The starting design is a 73-residue minibinder whose three helices lie against a largely helical, nonpolar surface of EspC, an excreted virulence factor of the type VII (ESX) system of actinomycetes.

Target sequence: MTQPPGRGQVTVATNALRREADEWDEQSRKIGEQGTEVADMELGRLEAGLFQIMVGPYNDVIDVAAARCREGAAAMSEIAGTLRSVADTYDAEDKASEHRIRNIY

Starting design: STLLEVLKNFHKDFKEKLKELDKMDSPKLIVSETIEILEEKKEALKKVEGGDELAEILENNLKKIYKIEKMFN

Backbone model:
């Protein structure tokens, strides 16, 4: 049998959600920095001809790897946002419950 | 990660190979040397987590380059 959480338990849960969100944002930042480092390895345009046969495949790999880092960073940031939205919802329900109780009397 | 290390080695080795090839005057040798380094790096990418998609990119490019090599024979 579960009981509704008290105000202290709600605050502990929302603090935990926000700390988890902060950690996802930090991982997002780290992966984003790695993506920038990868993108910087792209080789500039070289003369036309047979050197393009080499540089093209290399830059294709670099571009996709950087894109995957950017996509990972965005996904991690989205997770962080979702966790904060859940925490915000709990805060709103807790304040609504507190307001209702005061107004009974 | 190990993928980032493979990409850094790819960057370094590729720049060195380009310098070597700039001294060559044989399109056939340039194509064969290109195949050799791309095959090497493809295999390196297959050995690391997250590298399979990148190795596939190299495989698809190698198919085109092998067709070019065939034109020299």
């Amino acid at each position: 049998m579960t009981q509704p959480p008290g105000r202290g338990q709600v605050t502990v849960a929302t603090n935990a959600l926000r700390r988890e969100a902060d950690e996802w944002d930090e991982q997002s930042r780290k992966i984003g920095e790695q993506g920038t480092e990868v993108a910087d390895m792209e080789l500039g345009r070289l003369e036309a001809g047979l050197f393009q046969i080499m540089v093209g495949p290399y830059n294709d790999v670099i571009d996709v790897a950087a894109a995957r880092c950017r996509e990972g960073a965005a996904a991690m940031s989205e997770i962080a946002g979702t966790l904060r939205s859940v925490a915000d919802t709990y805060d709103a329900e807790d304040k609504a419950s507190e307001h209702r109780i005061r107004n009974i009397y | 990660s190990t993928l980032l290390e493979v990409l850094k080695n790819f960057h370094k080795d590729f720049k060195e190979k380009l310098k070597e090839l700039d001294k060559m005057d044989s399109p056939k040798l340039i194509v064969s040397e290109t195949i050799e380094i791309l095959e090497e790096k493809k295999e390196a990418l297959k050995k690391v987590e997250g590298g399979d998609e990148l190795a596939e990119i190299l495989e698809n490019n190698l198919k085109k380059i092998y067709k070019i090599e065939k034109m020299f024979n």

Binder helix 1 runs from target E37 and V38 toward F51 and M54. Helix 2 meets target L50, M54 and P57, and helix 3 follows the target from I53 to R68. All structures and binding changes here come from a model's predictions, not from measurement.

## Round 1

The swaps are L18->V/N61->L. Binder L18, in helix 1, rests on target L46, F51, M54 and V55, and binder N61, in helix 3, on target P57. Predicted affinity stands far below that of the start, which remains the running best. The model cannot place this variant reliably, so contacts cannot apportion the blame.

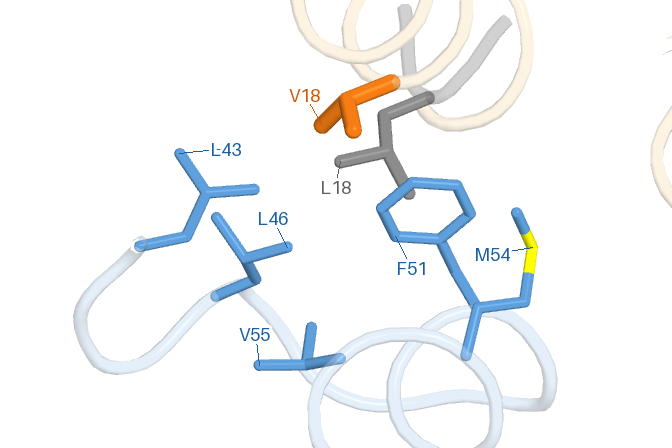
L18->V near target F51, M54 and V55, with the old side chain gray, the new one orange and target residues blue. Dashes in these pictures mark polar contacts in a single prediction; the discussion ignores those that don't recur across predictions.

## Round 2

F14->D replaces a helix 1 ring that touches target L43, M54, V55 and Y58. The model expects greatly diminished binding, and the swap is dropped. No dependable pose emerges; burying a carboxylate among these nonpolar groups is probably costly.

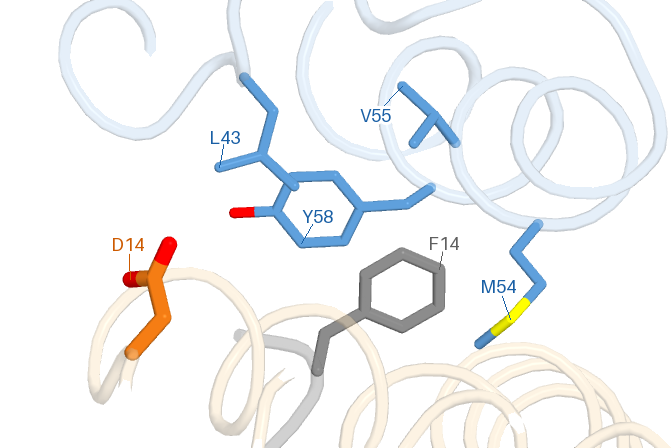
F14->D, laid onto the earlier design's pose, with target L43, M54, V55 and Y58.

## Round 3

K8->R/P27->Y alters a helix 1 lysine paired with target E37 and a helix 2 proline resting on target L50. This binder is predicted to engage more tightly and becomes the running best. Binder R8 keeps the salt bridge and adds packing against target M41, while binder Y27 only grazes target L50. Arginine's broader reach may help, but the swaps are not separated.

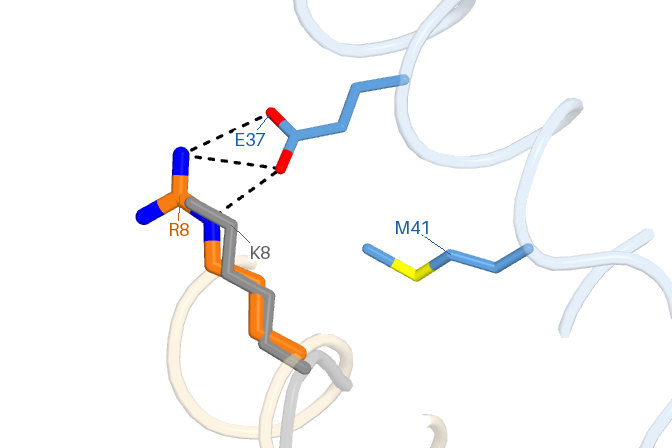
K8->R beside target E37 and M41.

## Round 4

I37->F enlarges a helix 2 residue that just brushes target M54. Predicted binding goes down, and isoleucine stays. The ring settles on target M54, but binder L18 loses that same methionine, suggesting that the new contact comes at an existing one's expense.

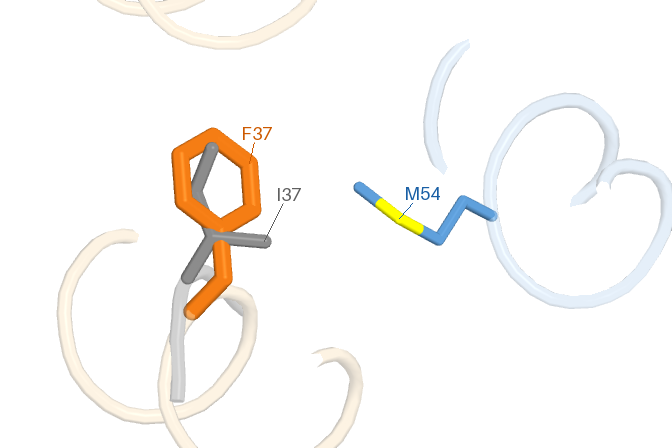
I37->F beside target M54.

## Round 5

In D22->F/I57->W, the helix 1 aspartate skims target F51 and the helix 3 isoleucine covers target V61 and V64. Computed affinity falls far below that of the running best. Binder F22 hardly reaches target E47, and binder W57 holds only target V64. Tryptophan may fit the paired valines poorly, though either swap could be responsible.

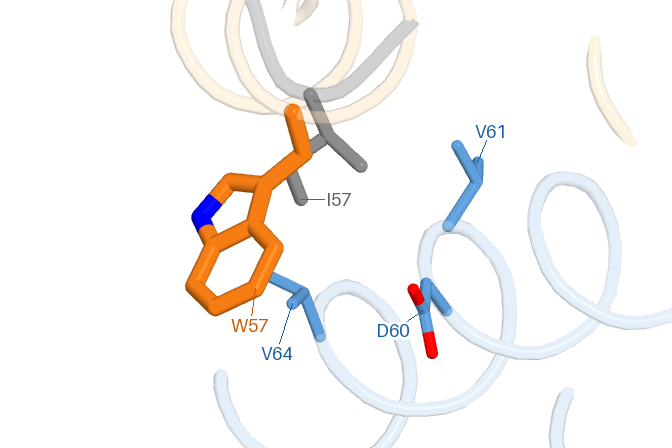
I57->W with target D60, V61 and V64.

## Round 6

L7->F/L21->Q changes two helix 1 leucines, the first against target V38, the second against target F51 and M54. The model expects much weaker binding, so both leucines stay. Binder F7 extends to target M41, V61, I62 and A65, and binder Q21 hydrogen-bonds to the backbone of target L50. Binder F10 and F14 each lose a partner, so the larger ring may unsettle its neighbours; the glutamine also gives up leucine's nonpolar contacts.

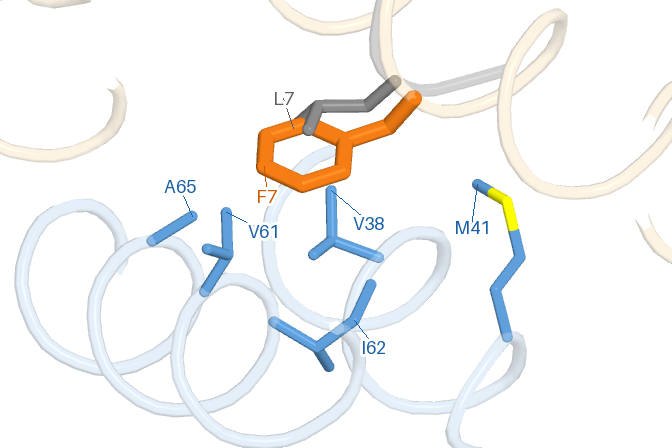
L7->F among target V38, M41, V61, I62 and A65.

## Round 7

L38->I/N61->W alters residues in helices 2 and 3 that both touch target P57. The variant is modelled as engaging less tightly than the running best. Both positions keep that contact, and binder W61 adds target G56 and a hydrogen bond to target D60. Binder L21 slips off target F51, but the contacts give no clear explanation.

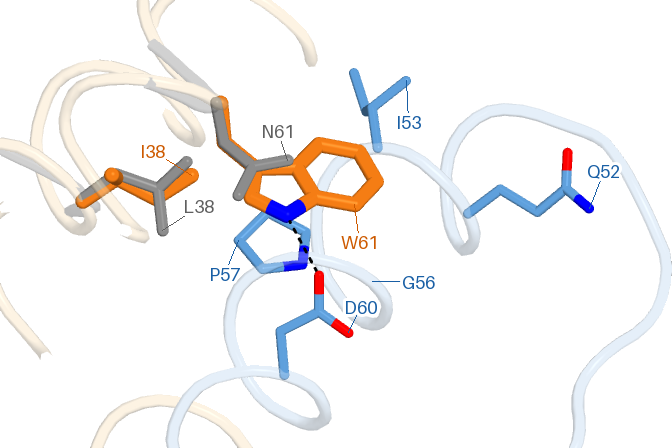
L38->I/N61->W near target G56, P57 and D60.

## Round 8

D22->K reverses the charge of a residue at the fringe of target F51. Predicted binding stays about where it was, and the swap is not kept. Binder K22 forms a salt bridge with target E47 and leans on F51, yet these contacts bring no evident benefit here.

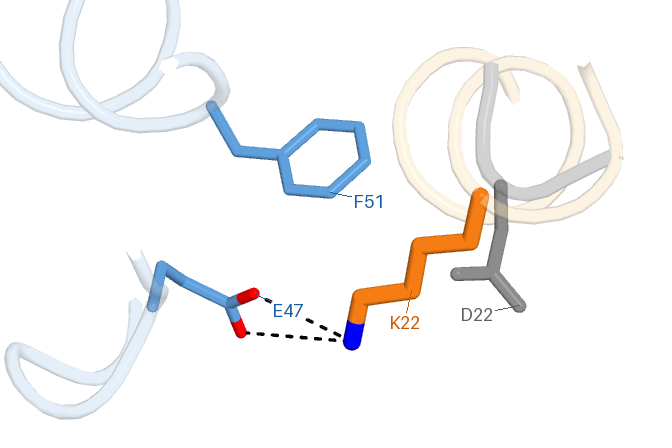
D22->K beside target E47 and F51.

## Round 9

F14->A/Y27->P removes a ring lying on target M54 and Y58 and restores proline where tyrosine grazes target L50. Predicted affinity stands above that of the running best, and both swaps carry forward. Binder A14 still touches target Y58, while binder K15 gains target L43 and binder I37 gains target M54. A small nonpolar residue may let the helices settle without aspartate's charge penalty, although the proline could contribute.

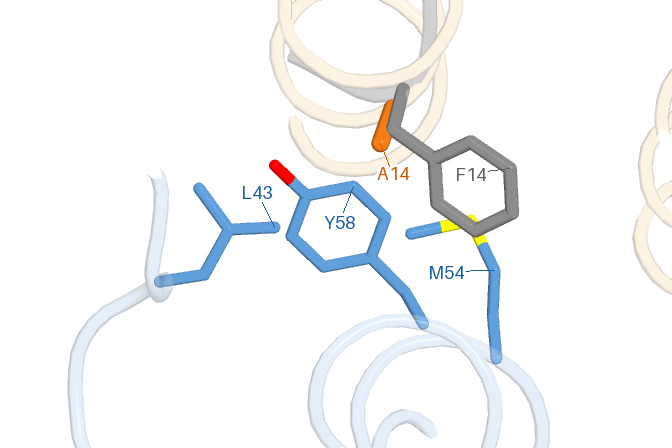
F14->A with target L43, M54 and Y58.

## Round 10

D22->E/I57->T lengthens the acid beside target F51 and replaces the isoleucine on target D60, V61 and V64. The model expects essentially unaltered binding, so the running best stands. Binder E22 now rests on target F51, binder T57 loses target V64, and binder N61 hydrogen-bonds to target D60. Gains and losses may cancel.

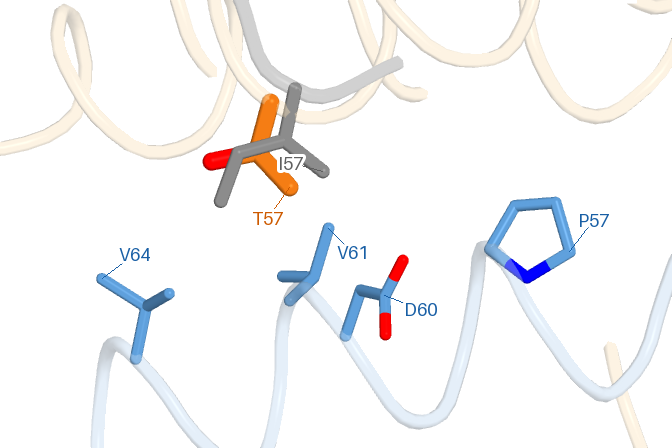
I57->T near target D60, V61 and V64.

## Round 11

R8->L replaces the arginine that pairs with target E37 and lies along M41. The resulting binder is predicted to hold less tightly than the running best. Leucine preserves the methionine contact but cannot form the salt bridge, which points to the charge pair as useful.

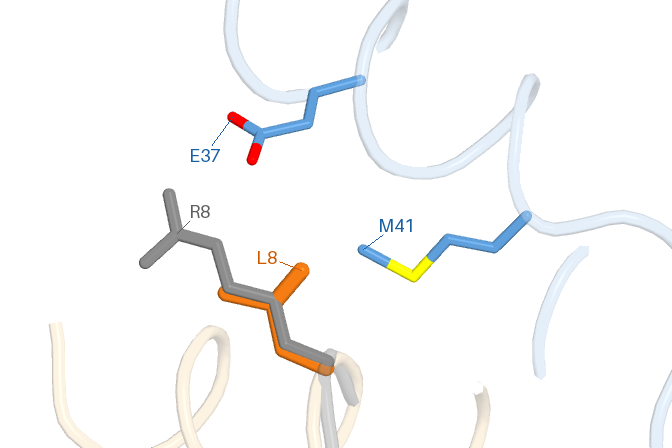
R8->L beside target E37 and M41.

## Round 12

H11->R changes a helix 1 histidine that sits against target M41 and hydrogen-bonds to its backbone and to target Y58. Computed binding goes down, and histidine stays. Arginine retains the backbone bond but loses the one to tyrosine, and binder R8 and A14 lose packing. The compact ring probably suits the spacing between its two partners.

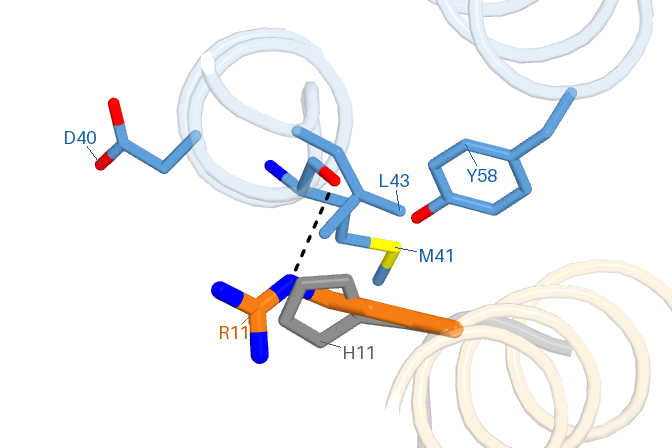
H11->R with target M41 and Y58.

## Round 13

I30->V trims a helix 2 residue touching target L50 and F51. Predicted affinity is about level with that of the running best, which is retained. Valine keeps only target F51, so the leucine contact appears dispensable here.

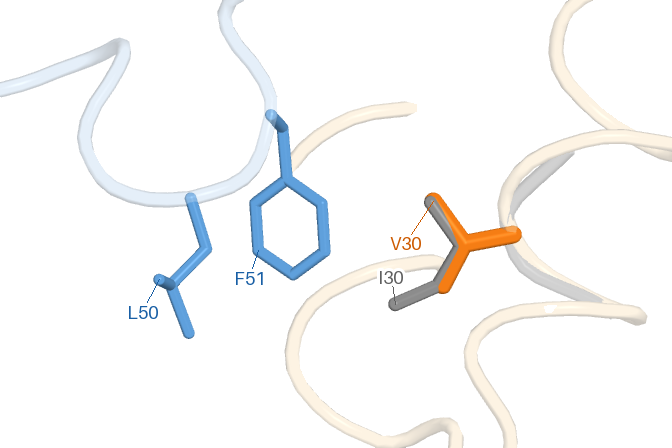
I30->V beside target L50 and F51.

## Round 14

D22->K is now made in the binder carrying A14 and P27, where the aspartate again scarcely meets target F51. The model expects improved binding, and this becomes the running best. Lysine pairs with target E47 and lies against F51, plausibly serving the acid with its charged tip and the ring with its hydrocarbon stem. Round 8 shows the same two contacts, so their value seems to depend on the surrounding binder.

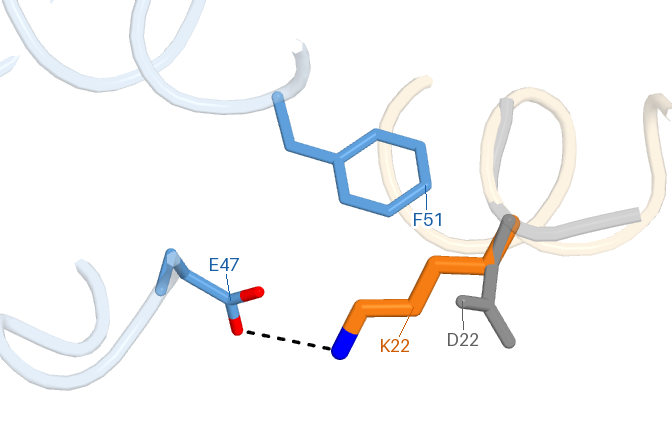
D22->K with target E47 and F51.

## Round 15

L7->Y/L38->Y replaces leucines resting on target V38 and P57, respectively. This binder is predicted to engage far less tightly than the running best. Binder Y7 adds target M41 and A65, and binder Y38 hydrogen-bonds to the backbone of target M54, but binder V31 and I37 lose contacts. One or both rings may be too bulky.

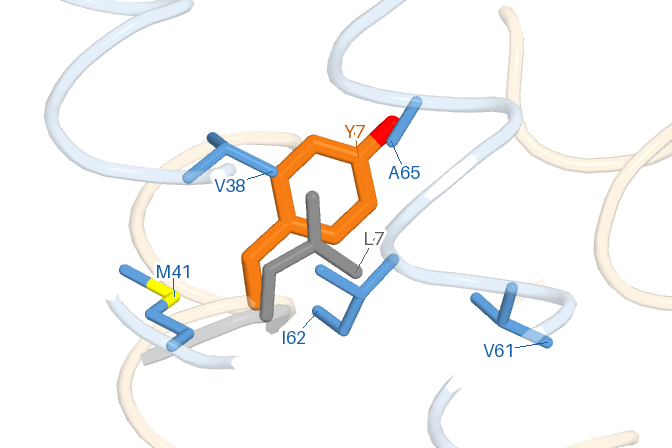
L7->Y near target V38, M41 and A65.

## Round 16

L7->R changes only the leucine on target V38. Predicted binding drops sharply, and leucine stays. The model finds no trustworthy placement. Together with the phenylalanine and tyrosine variants, this suggests a site suited to a moderately sized aliphatic side chain.

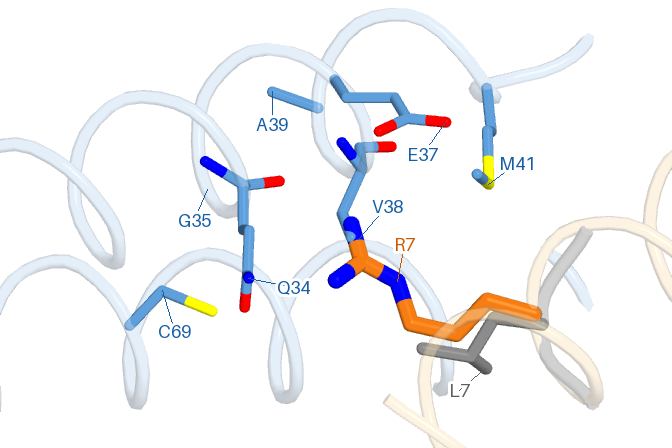
L7->R, laid onto the earlier design's pose, near target Q34, V38 and M41.

## Round 17

I30->W/T34->M enlarges two helix 2 residues, the first on target L50 and F51, the second on target I53 and M54. Modelled affinity stands below that of the running best. Binder W30 keeps its partners and binder M34 reaches all four, but binder L18, L21 and V31 each lose one. The extra volume may displace established packing.

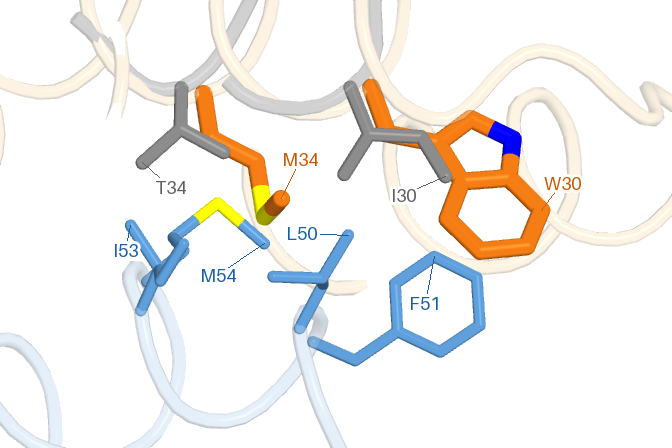
I30->W/T34->M with target L50, F51, I53 and M54.

## Round 18

L18->I/N61->Q alters the leucine spanning target E47, F51, M54 and V55 and the asparagine on target P57. The model expects diminished binding, and neither swap is kept. Binder Q61 still meets the proline, but binder I18 loses target E47 and F51, and binder K22 loses its salt bridge. As with valine in round 1, branching near the backbone may shorten the reach, though position 61 changes both times.

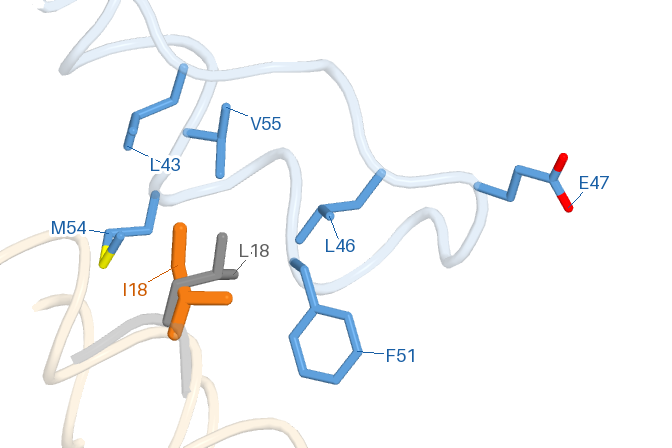
L18->I among target E47, F51, M54 and V55.

## What the target favors

The best design overall comes from round 14. It differs from the start by K8->R/F14->A/D22->K and is predicted to bind far better, with a confidently modelled interface.

Final design: STLLEVLRNFHKDAKEKLKELKKMDSPKLIVSETIEILEEKKEALKKVEGGDELAEILENNLKKIYKIEKMFN

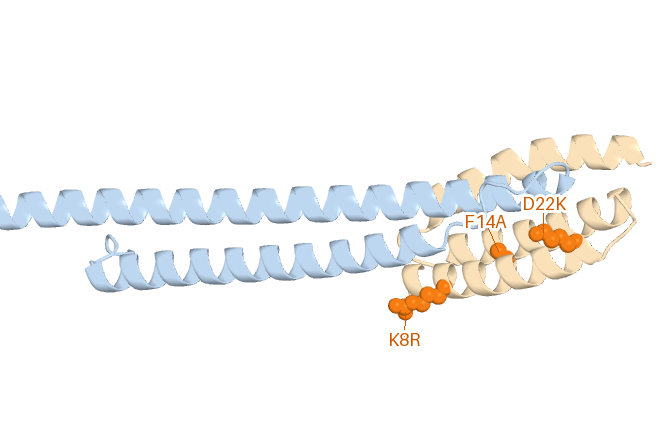
The final complex, with the target pale blue, the binder pale orange and side chains that differ from the start as orange spheres.

The predictions favor a nonpolar helix 1 face flanked by positive charges, with binder R8 pairing with target E37 and binder K22 with target E47. Between them, they favor leucine at binder position 7 against target V38, histidine at 11 bridging target M41 and Y58, and leucines at 18 and 21 over target F51 and M54. Alanine suffices at binder position 14, and the lysine at 22 helps only in the binder carrying A14 and P27. On the other helices, modest side chains at binder positions 30, 34, 37, 38, 57 and 61 cover the target from L50 to V64.

The predictions disfavor arginine at binder position 7 or 11, aspartate at 14 and loss of the charge at 8. Variants with aromatic rings at binder positions 7, 30, 37, 38, 57 or 61 also fare worse, although most carry a second swap. On this surface, added contacts seem to count for little when neighbouring residues lose theirs.